Mutating a minibinder against a putative nucleotide-diphospho-sugar transferase

The target is a putative nucleotide-diphospho-sugar transferase from Gammaproteobacteria.

Target sequence: GRFTWMKQKITLGIVASGVNLFMFDADVVLFDVPDTKSMLSKPVDVLYQIDYMDYHGAYLNGPDWTKNYLDEVHEHESNFNSGQMWYKASKRVSTWLQMSLAHGVQCAPSCGLEQNVLYEASRMASTTGDESLGVEPFELTLDRLPITYATHCSRTTDMMNDWEVVSHFPEFITLHMCCAGSKYIGMGNALAKRKCSIETPNPNCIDVRASA

Starting binder: SKKIKINLYLPKDAPNFIMIQVDEDDEEVMELLYDFFDAAVKAIRNAPEEEREEILEEVKEEIIEENPGKVETDEVIEIMEELAEIILEIFNN

Backbone model:
């Protein structure tokens, strides 16, 4: 809707000013401080959150699940969620964001979500550019954020819910509650669960959810 | 009362880098904050470093004057002040 375009406008304004930006939706829980130095060192323009995860399959693959799962996620080239996005400030990134806004204005509401518009504009950047903006094709490099910037959405849901995913994956830096039925309750439960690991109880843990 | 939630994170070890978490609930406040950010950057980009803080204060006051009824809460004013601090940090480094 309109708020989605405002998010893109703000993103463009900041990036066009020469400022690198990590943008999070309001339903993202931050468990730890993002590793911004690692992100700045990567030779990419944009890092994006994957949209869906197969947590059941990943959990069964044992302790090296993040490596194995990431290697097998290549089939989901459009596995793109805009709820966690890192942008390296540059003219080509700001041009891509301008193309995204222009495309979204033309195709809304039929193009659906903001992330669809961003993805489509990334394809246009490398193929046709944007004749209406006078933009010739250019190279835009996108890659996935590490899986530690996590999605709540699972292709398999047998054993996962809003608050239990955190106990199985203590390495998460964030969790985007994109598929949670009650997002703010889910965020609260995830935070409480992180502090009170089922496998390694923390005696300093305060269970703000269990005391009701 | 309507609650505005914009969390700004300035990493200590990553100059020229901000992290923003946005609340989807108030399009008018978000548009106002965008207008402030855009005006602020344009106003200070070519200004001498020693004048930038005063210029940002003037831009903030102008945005407040142009949007009566939208910036009457201390919360919106505090967010603009936090944005101004981030903008100064970025352009003065």

All structures and outcomes here are computed predictions, not laboratory measurements.

Trial 1. The binder receives Asp13Leu and Val22Ile. Its loop residue Asp13 grazes target Lys37, while Val22, in the second strand, rests on target Met23 and forms backbone hydrogen bonds with target Phe24 and Ala26. If the binder takes on both mutations, its predicted engagement is impaired, and the starting design remains the incumbent. No reliable bound structure emerges. Isoleucine may crowd the strand pairing, or leucine may suit an exposed loop poorly.

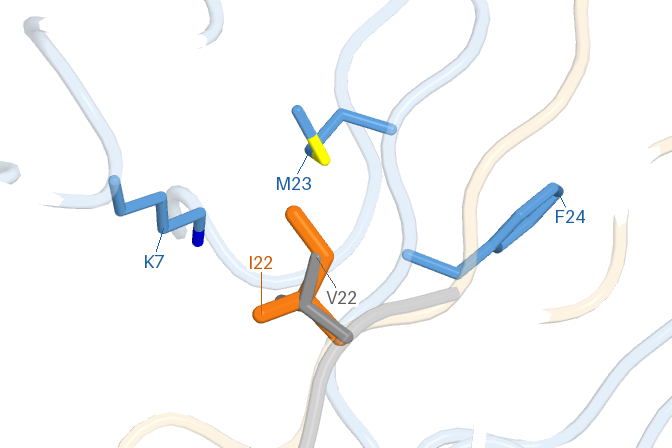
Val22Ile near target Lys7, Met23 and Phe24, with the old side chain gray, the new one orange and target residues blue. The close-ups each come from a single predicted structure, whose polar contacts are dashed; the text goes by what most predictions agree on, which may be fewer bonds.

Trial 2. Next come Asn16Trp and Met19Phe. Binder Asn16, just before the second strand, hydrogen-bonds through its backbone to target Asn20. Binder Met19 lies against target Phe22, Phe24 and Pro34. Think of this pair as a large downgrade to predicted binding; it is dropped. The variant cannot be placed with confidence. Both replacements bring rigid rings, which may disturb the backbone alignment of the two proteins.

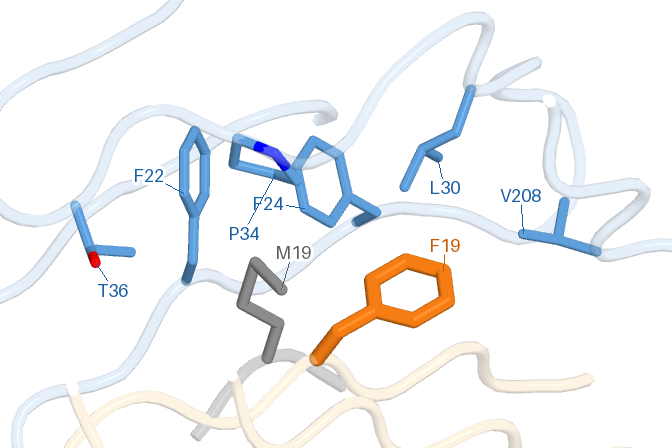
Met19Phe with target Phe22, Phe24, Leu30, Pro34 and Thr36 among its neighbors.

Trial 3. The mutations are Ala14Leu and Tyr34Phe. The binder's loop residue Ala14 brushes target Thr36 and Leu40, and Tyr34, in its first helix, leans on target Lys9 and Ile10. Applied to the incumbent, the pair disfavors predicted binding and is discarded. The binding geometry becomes uncertain, so contacts cannot show whether the added bulk or the missing hydroxyl matters.

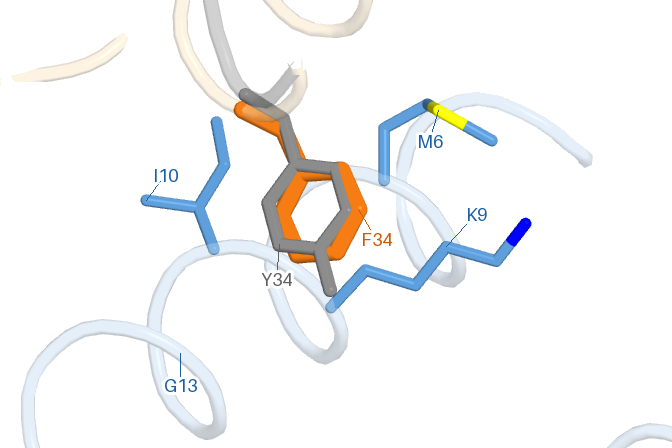
Tyr34Phe beside target Met6, Lys9, Ile10 and Gly13.

Trial 4. Glu31Gln and Phe37Gln alter the binder's first helix. Glu31 forms a salt bridge with target Arg2 and touches target Met6, while Phe37 covers target Gly13, Ile14 and Ser17. With both glutamines, engagement will likely be impaired, so the incumbent stays. No dependable complex is predicted. Losing the charge pair could contribute, as could losing a flat ring over the shallow surface that glycine leaves on the target helix.

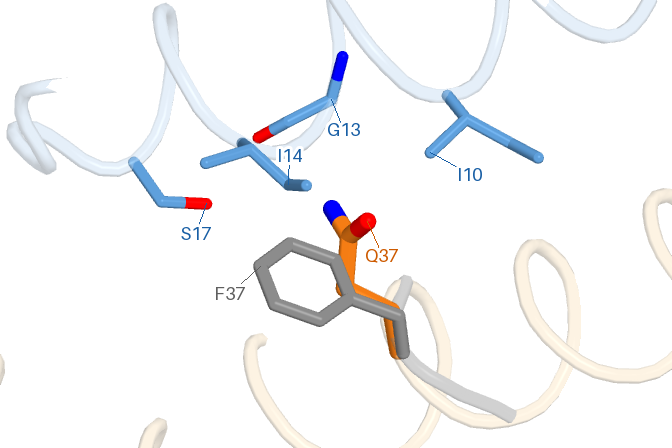
Phe37Gln overlaid on the earlier design's pose, with target Ile10, Gly13, Ile14 and Ser17.

Trial 5. Asn16Phe and Asp23Met change the loops flanking the binder's second strand. Asn16 makes its backbone bonds to target Asn20, and Asp23 only skims target Ala26. The pair amounts to a steep downgrade in modelled binding and is set aside. There is no trustworthy structure to inspect. As in trial 2, a ring replaces Asn16, suggesting that this loop needs its small polar residue, though methionine may share responsibility.

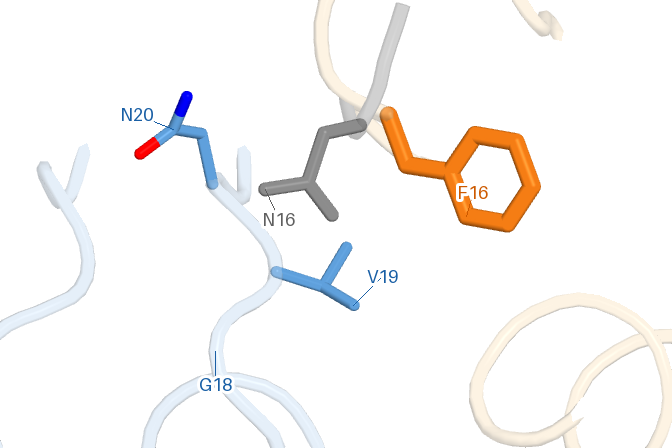
Asn16Phe near target Gly18, Val19 and Asn20.

Trial 6. Phe37Tyr and Asp38Ile change neighbors in the binder's first helix. Phe37 lies over target Gly13, Ile14 and Ser17, whereas Asp38 has no lasting contact with the target. Applied to the incumbent, the pair strongly favors predicted binding, and this variant becomes the incumbent. Tyr37 keeps the ring's contacts and adds a hydrogen bond to target Ser17, while Ile38 grazes target Gly13. Elsewhere, binder Tyr9 reaches target Val33, binder Phe17 meets target Leu21, and binder Gln21 bonds to the backbone of target Ala26. A hydroxyl added without sacrificing the ring is a plausible reason for the gain, but isoleucine's share cannot be separated.

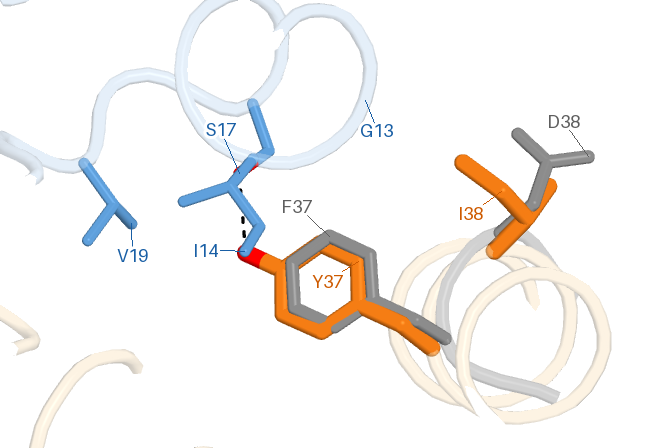
Phe37Tyr and Asp38Ile facing target Gly13, Ile14, Ser17 and Val19.

Trial 7. Met30Phe and Arg45Gln fall in the same binder helix. Met30 nestles against target Met6, Lys7 and Ile10, and Arg45 hydrogen-bonds to the backbone of target Ser17. If the binder takes on these mutations, its expected engagement is severely impaired; neither is kept. Phe30 touches the same residues as methionine, but Gln45 loses the bond, and binder Phe17 parts from target Leu21. The stiff ring may fit less comfortably than methionine, or the shorter reach of glutamine may matter.

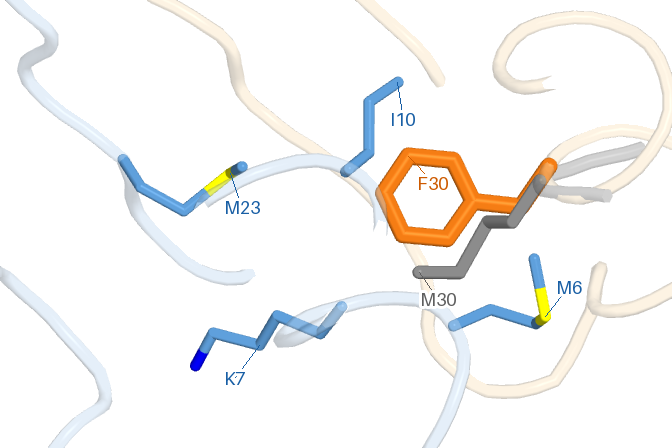
Met30Phe among target Met6, Lys7, Ile10 and Met23.

Trial 8. The binder receives Met19Tyr and Tyr37Lys. Met19 contacts target Phe22, Phe24 and Pro34, while Tyr37 covers target Gly13 and Ile14 and bonds to target Ser17. Think of the combination as a major downgrade to computed binding, leaving the incumbent in place. The prediction settles on no convincing arrangement. Either change is a candidate: binder position 19 again gets a ring, and position 37 trades one for a charge over a largely nonpolar patch.

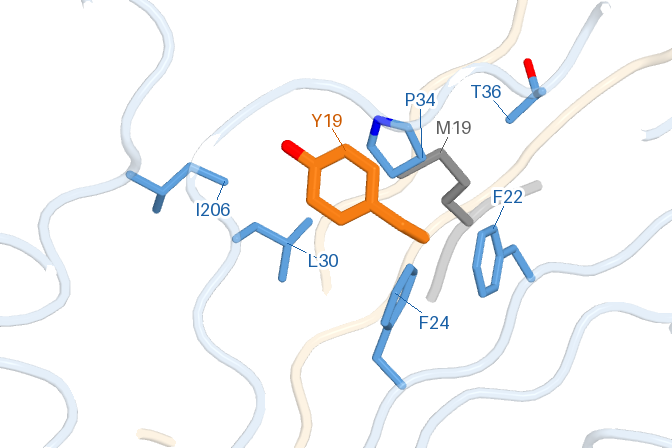
Met19Tyr overlaid on the earlier design's pose, with target Phe22, Phe24, Leu30, Pro34 and Thr36 among the residues shown.

Trial 9. Leu10Lys changes a binder loop and Glu82Gln its third helix. Neither original residue touches the target consistently. Applied to the incumbent, the pair favors predicted binding, and both are carried forward. The new residues also stay clear of the target. Binder Tyr9, however, shifts from target Val33 to Phe24, binder Asp13 gains a hydrogen bond to target Thr36, and binder Glu24 no longer sits near the like-charged target Asp25. The benefit is presumably indirect, perhaps through loop shape or the binder's reduced negative charge.

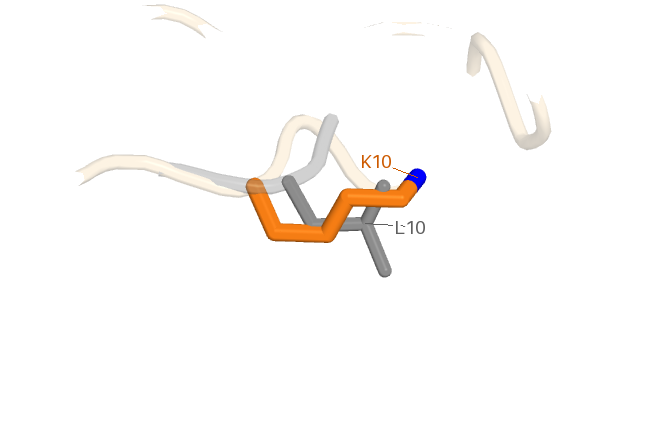
Leu10Lys, with no target residue close enough to be drawn.

Trial 10. The mutations are Tyr9Ile and Asp23Tyr. Tyr9, in the binder's first strand, rests on target Phe24 and Leu30, and binder Asp23 now lies against target Ala26. With this pair, engagement will likely be greatly impaired, so the incumbent stands. Ile9 retains only a glancing contact with target Leu30, while Tyr23 still meets target Ala26. Binder Pro11 leaves target Thr36, and binder Asp13 approaches the like-charged target Asp35. Isoleucine seems too short to replace the ring, although Tyr23 may also contribute.

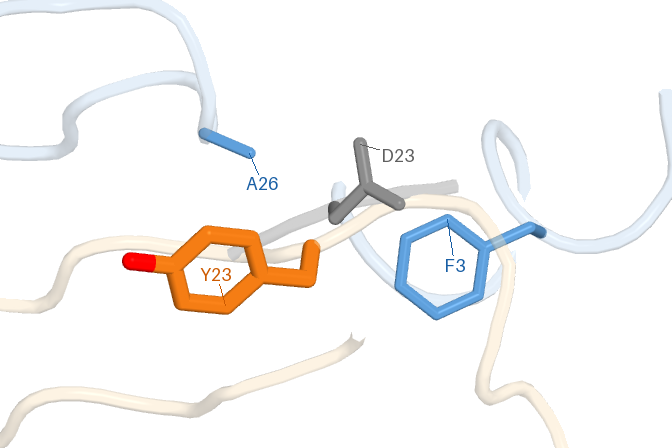
Asp23Tyr near target Phe3 and Ala26.

Trial 11. Ile20Met is paired with Arg45Leu. Binder Ile20 touches target Ile14, Leu21 and Met23 and makes backbone bonds with target Phe22 and Phe24. Binder Arg45 bonds to the backbone of target Ser17. Think of these as a roughly neutral change for predicted binding; the incumbent is retained. Met20 keeps the backbone bonds and target Met23, exchanging its other neighbors for target Ile10. Leu45 makes no steady contact. The arginine's bond thus looks dispensable, which turns suspicion in trial 7 toward Met30Phe.

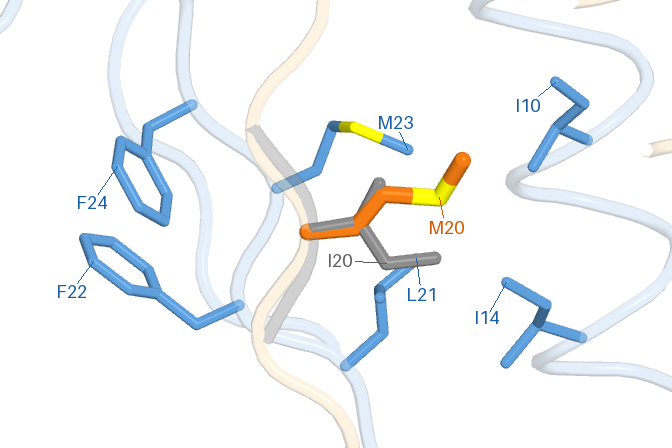
Ile20Met with target Ile10, Ile14, Leu21, Phe22, Met23 and Phe24.

Trial 12. Next are Met19Val and Glu27Gln. In the incumbent, Met19 contacts target Phe22 and Pro34, and Glu27, in the first helix, touches target Met6. The pair is about neutral for modelled binding and is not adopted. Val19 meets target Phe24 instead, and Gln27 stays on target Met6. Binder Ile18 gains target Ile14 and Leu21, perhaps offsetting the loss of binder Asp13's bond to target Thr36. Valine, small and well suited to strands, seems acceptable where rings may not be.

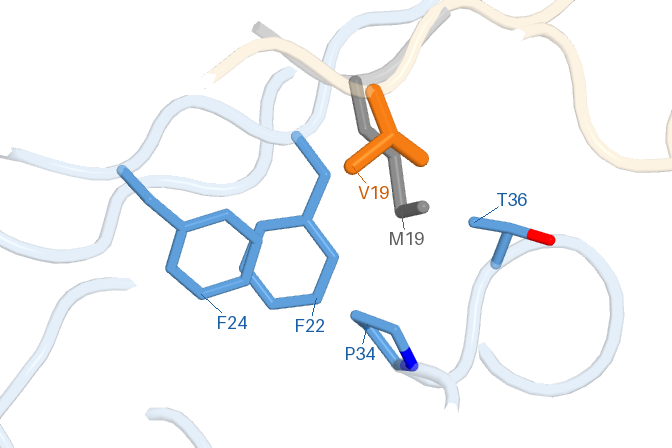
Met19Val beside target Phe22, Phe24, Pro34 and Thr36.

Trial 13. Lys5Arg accompanies Tyr34Phe. Binder Lys5 touches target Ala26 and hydrogen-bonds to target Tyr184, while binder Tyr34 lies along target Met6, Lys9 and Ile10. If the binder takes on both, its predicted engagement is essentially preserved, and the incumbent is unchanged. Arg5 keeps both neighbors but loses the bond, and Phe34 keeps the tyrosine's contacts. The hydroxyl appears unnecessary, making Ala14Leu the likelier cause in trial 3, although the surrounding design has since changed.

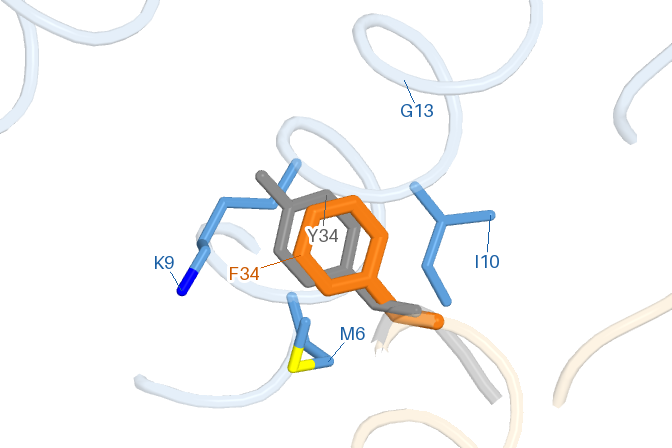
Tyr34Phe alongside target Met6, Lys9, Ile10 and Gly13.

Trial 14. The mutations are Asn16Gln and Tyr37Arg. Besides its backbone bonds to target Asn20, binder Asn16 now bonds through its side chain to the backbone of target Gly18. Binder Tyr37 contacts target Gly13, Ile14 and Ser17. Think of this pair as a large downgrade to expected binding; it is discarded. No credible bound structure results. Glutamine may be too long for the loop, and arginine, like lysine earlier, may be a poor substitute for the ring.

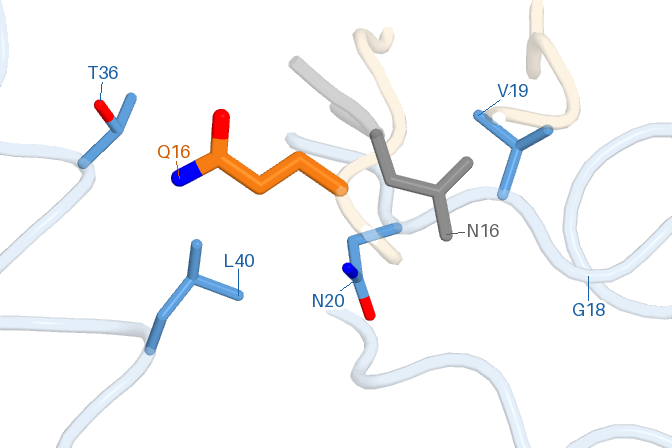
Asn16Gln overlaid on the earlier design's pose, with target Gly18, Val19, Asn20, Thr36 and Leu40.

Trial 15. Glu31Trp and Ile90Phe alter the binder's first and third helices. Glu31 touches target Met6, and Ile90 touches target Val19. Applied to the incumbent, the pair strongly disfavors predicted binding and is not kept. Both rings retain those contacts, and Trp31 adds target Lys9. Yet binder Asp13 and Asn16 lose their bonds to target Thr36 and Gly18, respectively. The extra bulk may nudge the binder out of its preferred position.

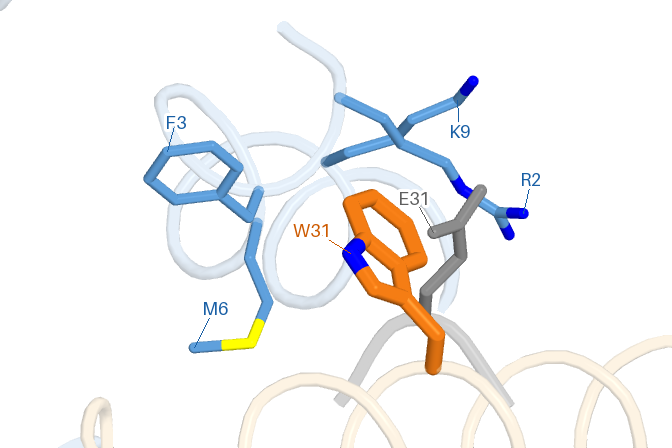
Glu31Trp near target Arg2, Phe3, Met6 and Lys9.

Trial 16. The binder receives Asn16Thr and Val41Gln. Asn16 bonds to target Gly18 and Asn20, and Val41, in the first helix, brushes target Ser17. With these mutations, engagement will likely be sharply impaired, so the incumbent remains. Gln41 still grazes target Ser17, but Thr16 loses both the bond to target Gly18 and the backbone-to-backbone pairing with target Asn20, holding only that residue's side chain. Since even a small polar replacement fares poorly here, asparagine's particular geometry may matter, though no trial changes it alone.

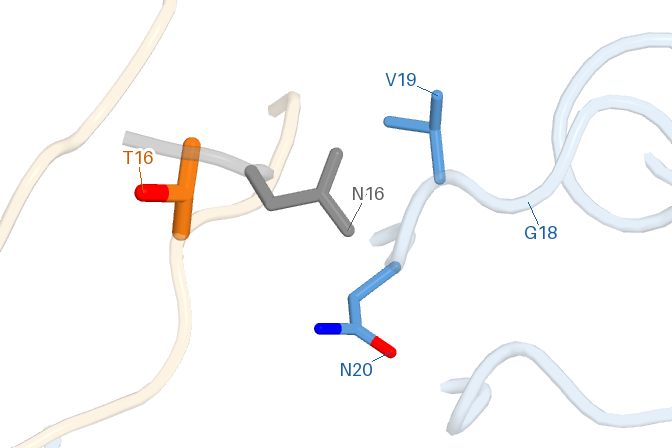
Asn16Thr near target Gly18, Val19 and Asn20.

The best design is the variant from trial 9, carrying Leu10Lys, Phe37Tyr, Asp38Ile and Glu82Gln. Its interface is modelled with confidence, and its predicted binding is far better than that of the starting design.

Final binder: SKKIKINLYKPKDAPNFIMIQVDEDDEEVMELLYDFYIAAVKAIRNAPEEEREEILEEVKEEIIEENPGKVETDEVIEIMEQLAEIILEIFNN

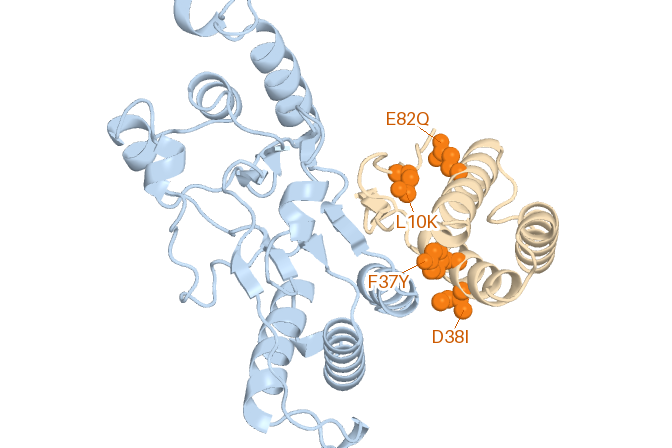
The final complex, with the target pale blue, the binder pale orange and side chains that differ from the start as orange spheres.

Because every trial pairs two mutations, single-position preferences remain inferences. The predictions favor a binder strand, residues 17 to 22, whose backbone pairs with the target from Asn20 to Ala26. They favor asparagine at binder position 16 leading into it, nonpolar side chains such as methionine or valine at 19, and isoleucine or methionine at 20. Binder Tyr9 supplies a ring against target Phe24 and Leu30.

Against the target helix running from Met6 to Ser17, the predictions favor flexible methionine at binder position 30, either aromatic residue tested at 34, and tyrosine at 37, where it can cover target Gly13 and bond to target Ser17, with isoleucine beside it at 38. Binder positions 5, 27 and 45 appear more forgiving. The predictions argue against replacing Asn16, shortening Tyr9, putting glutamine or a positive charge at 37, and adding rings at 19, 30, 31 or 90.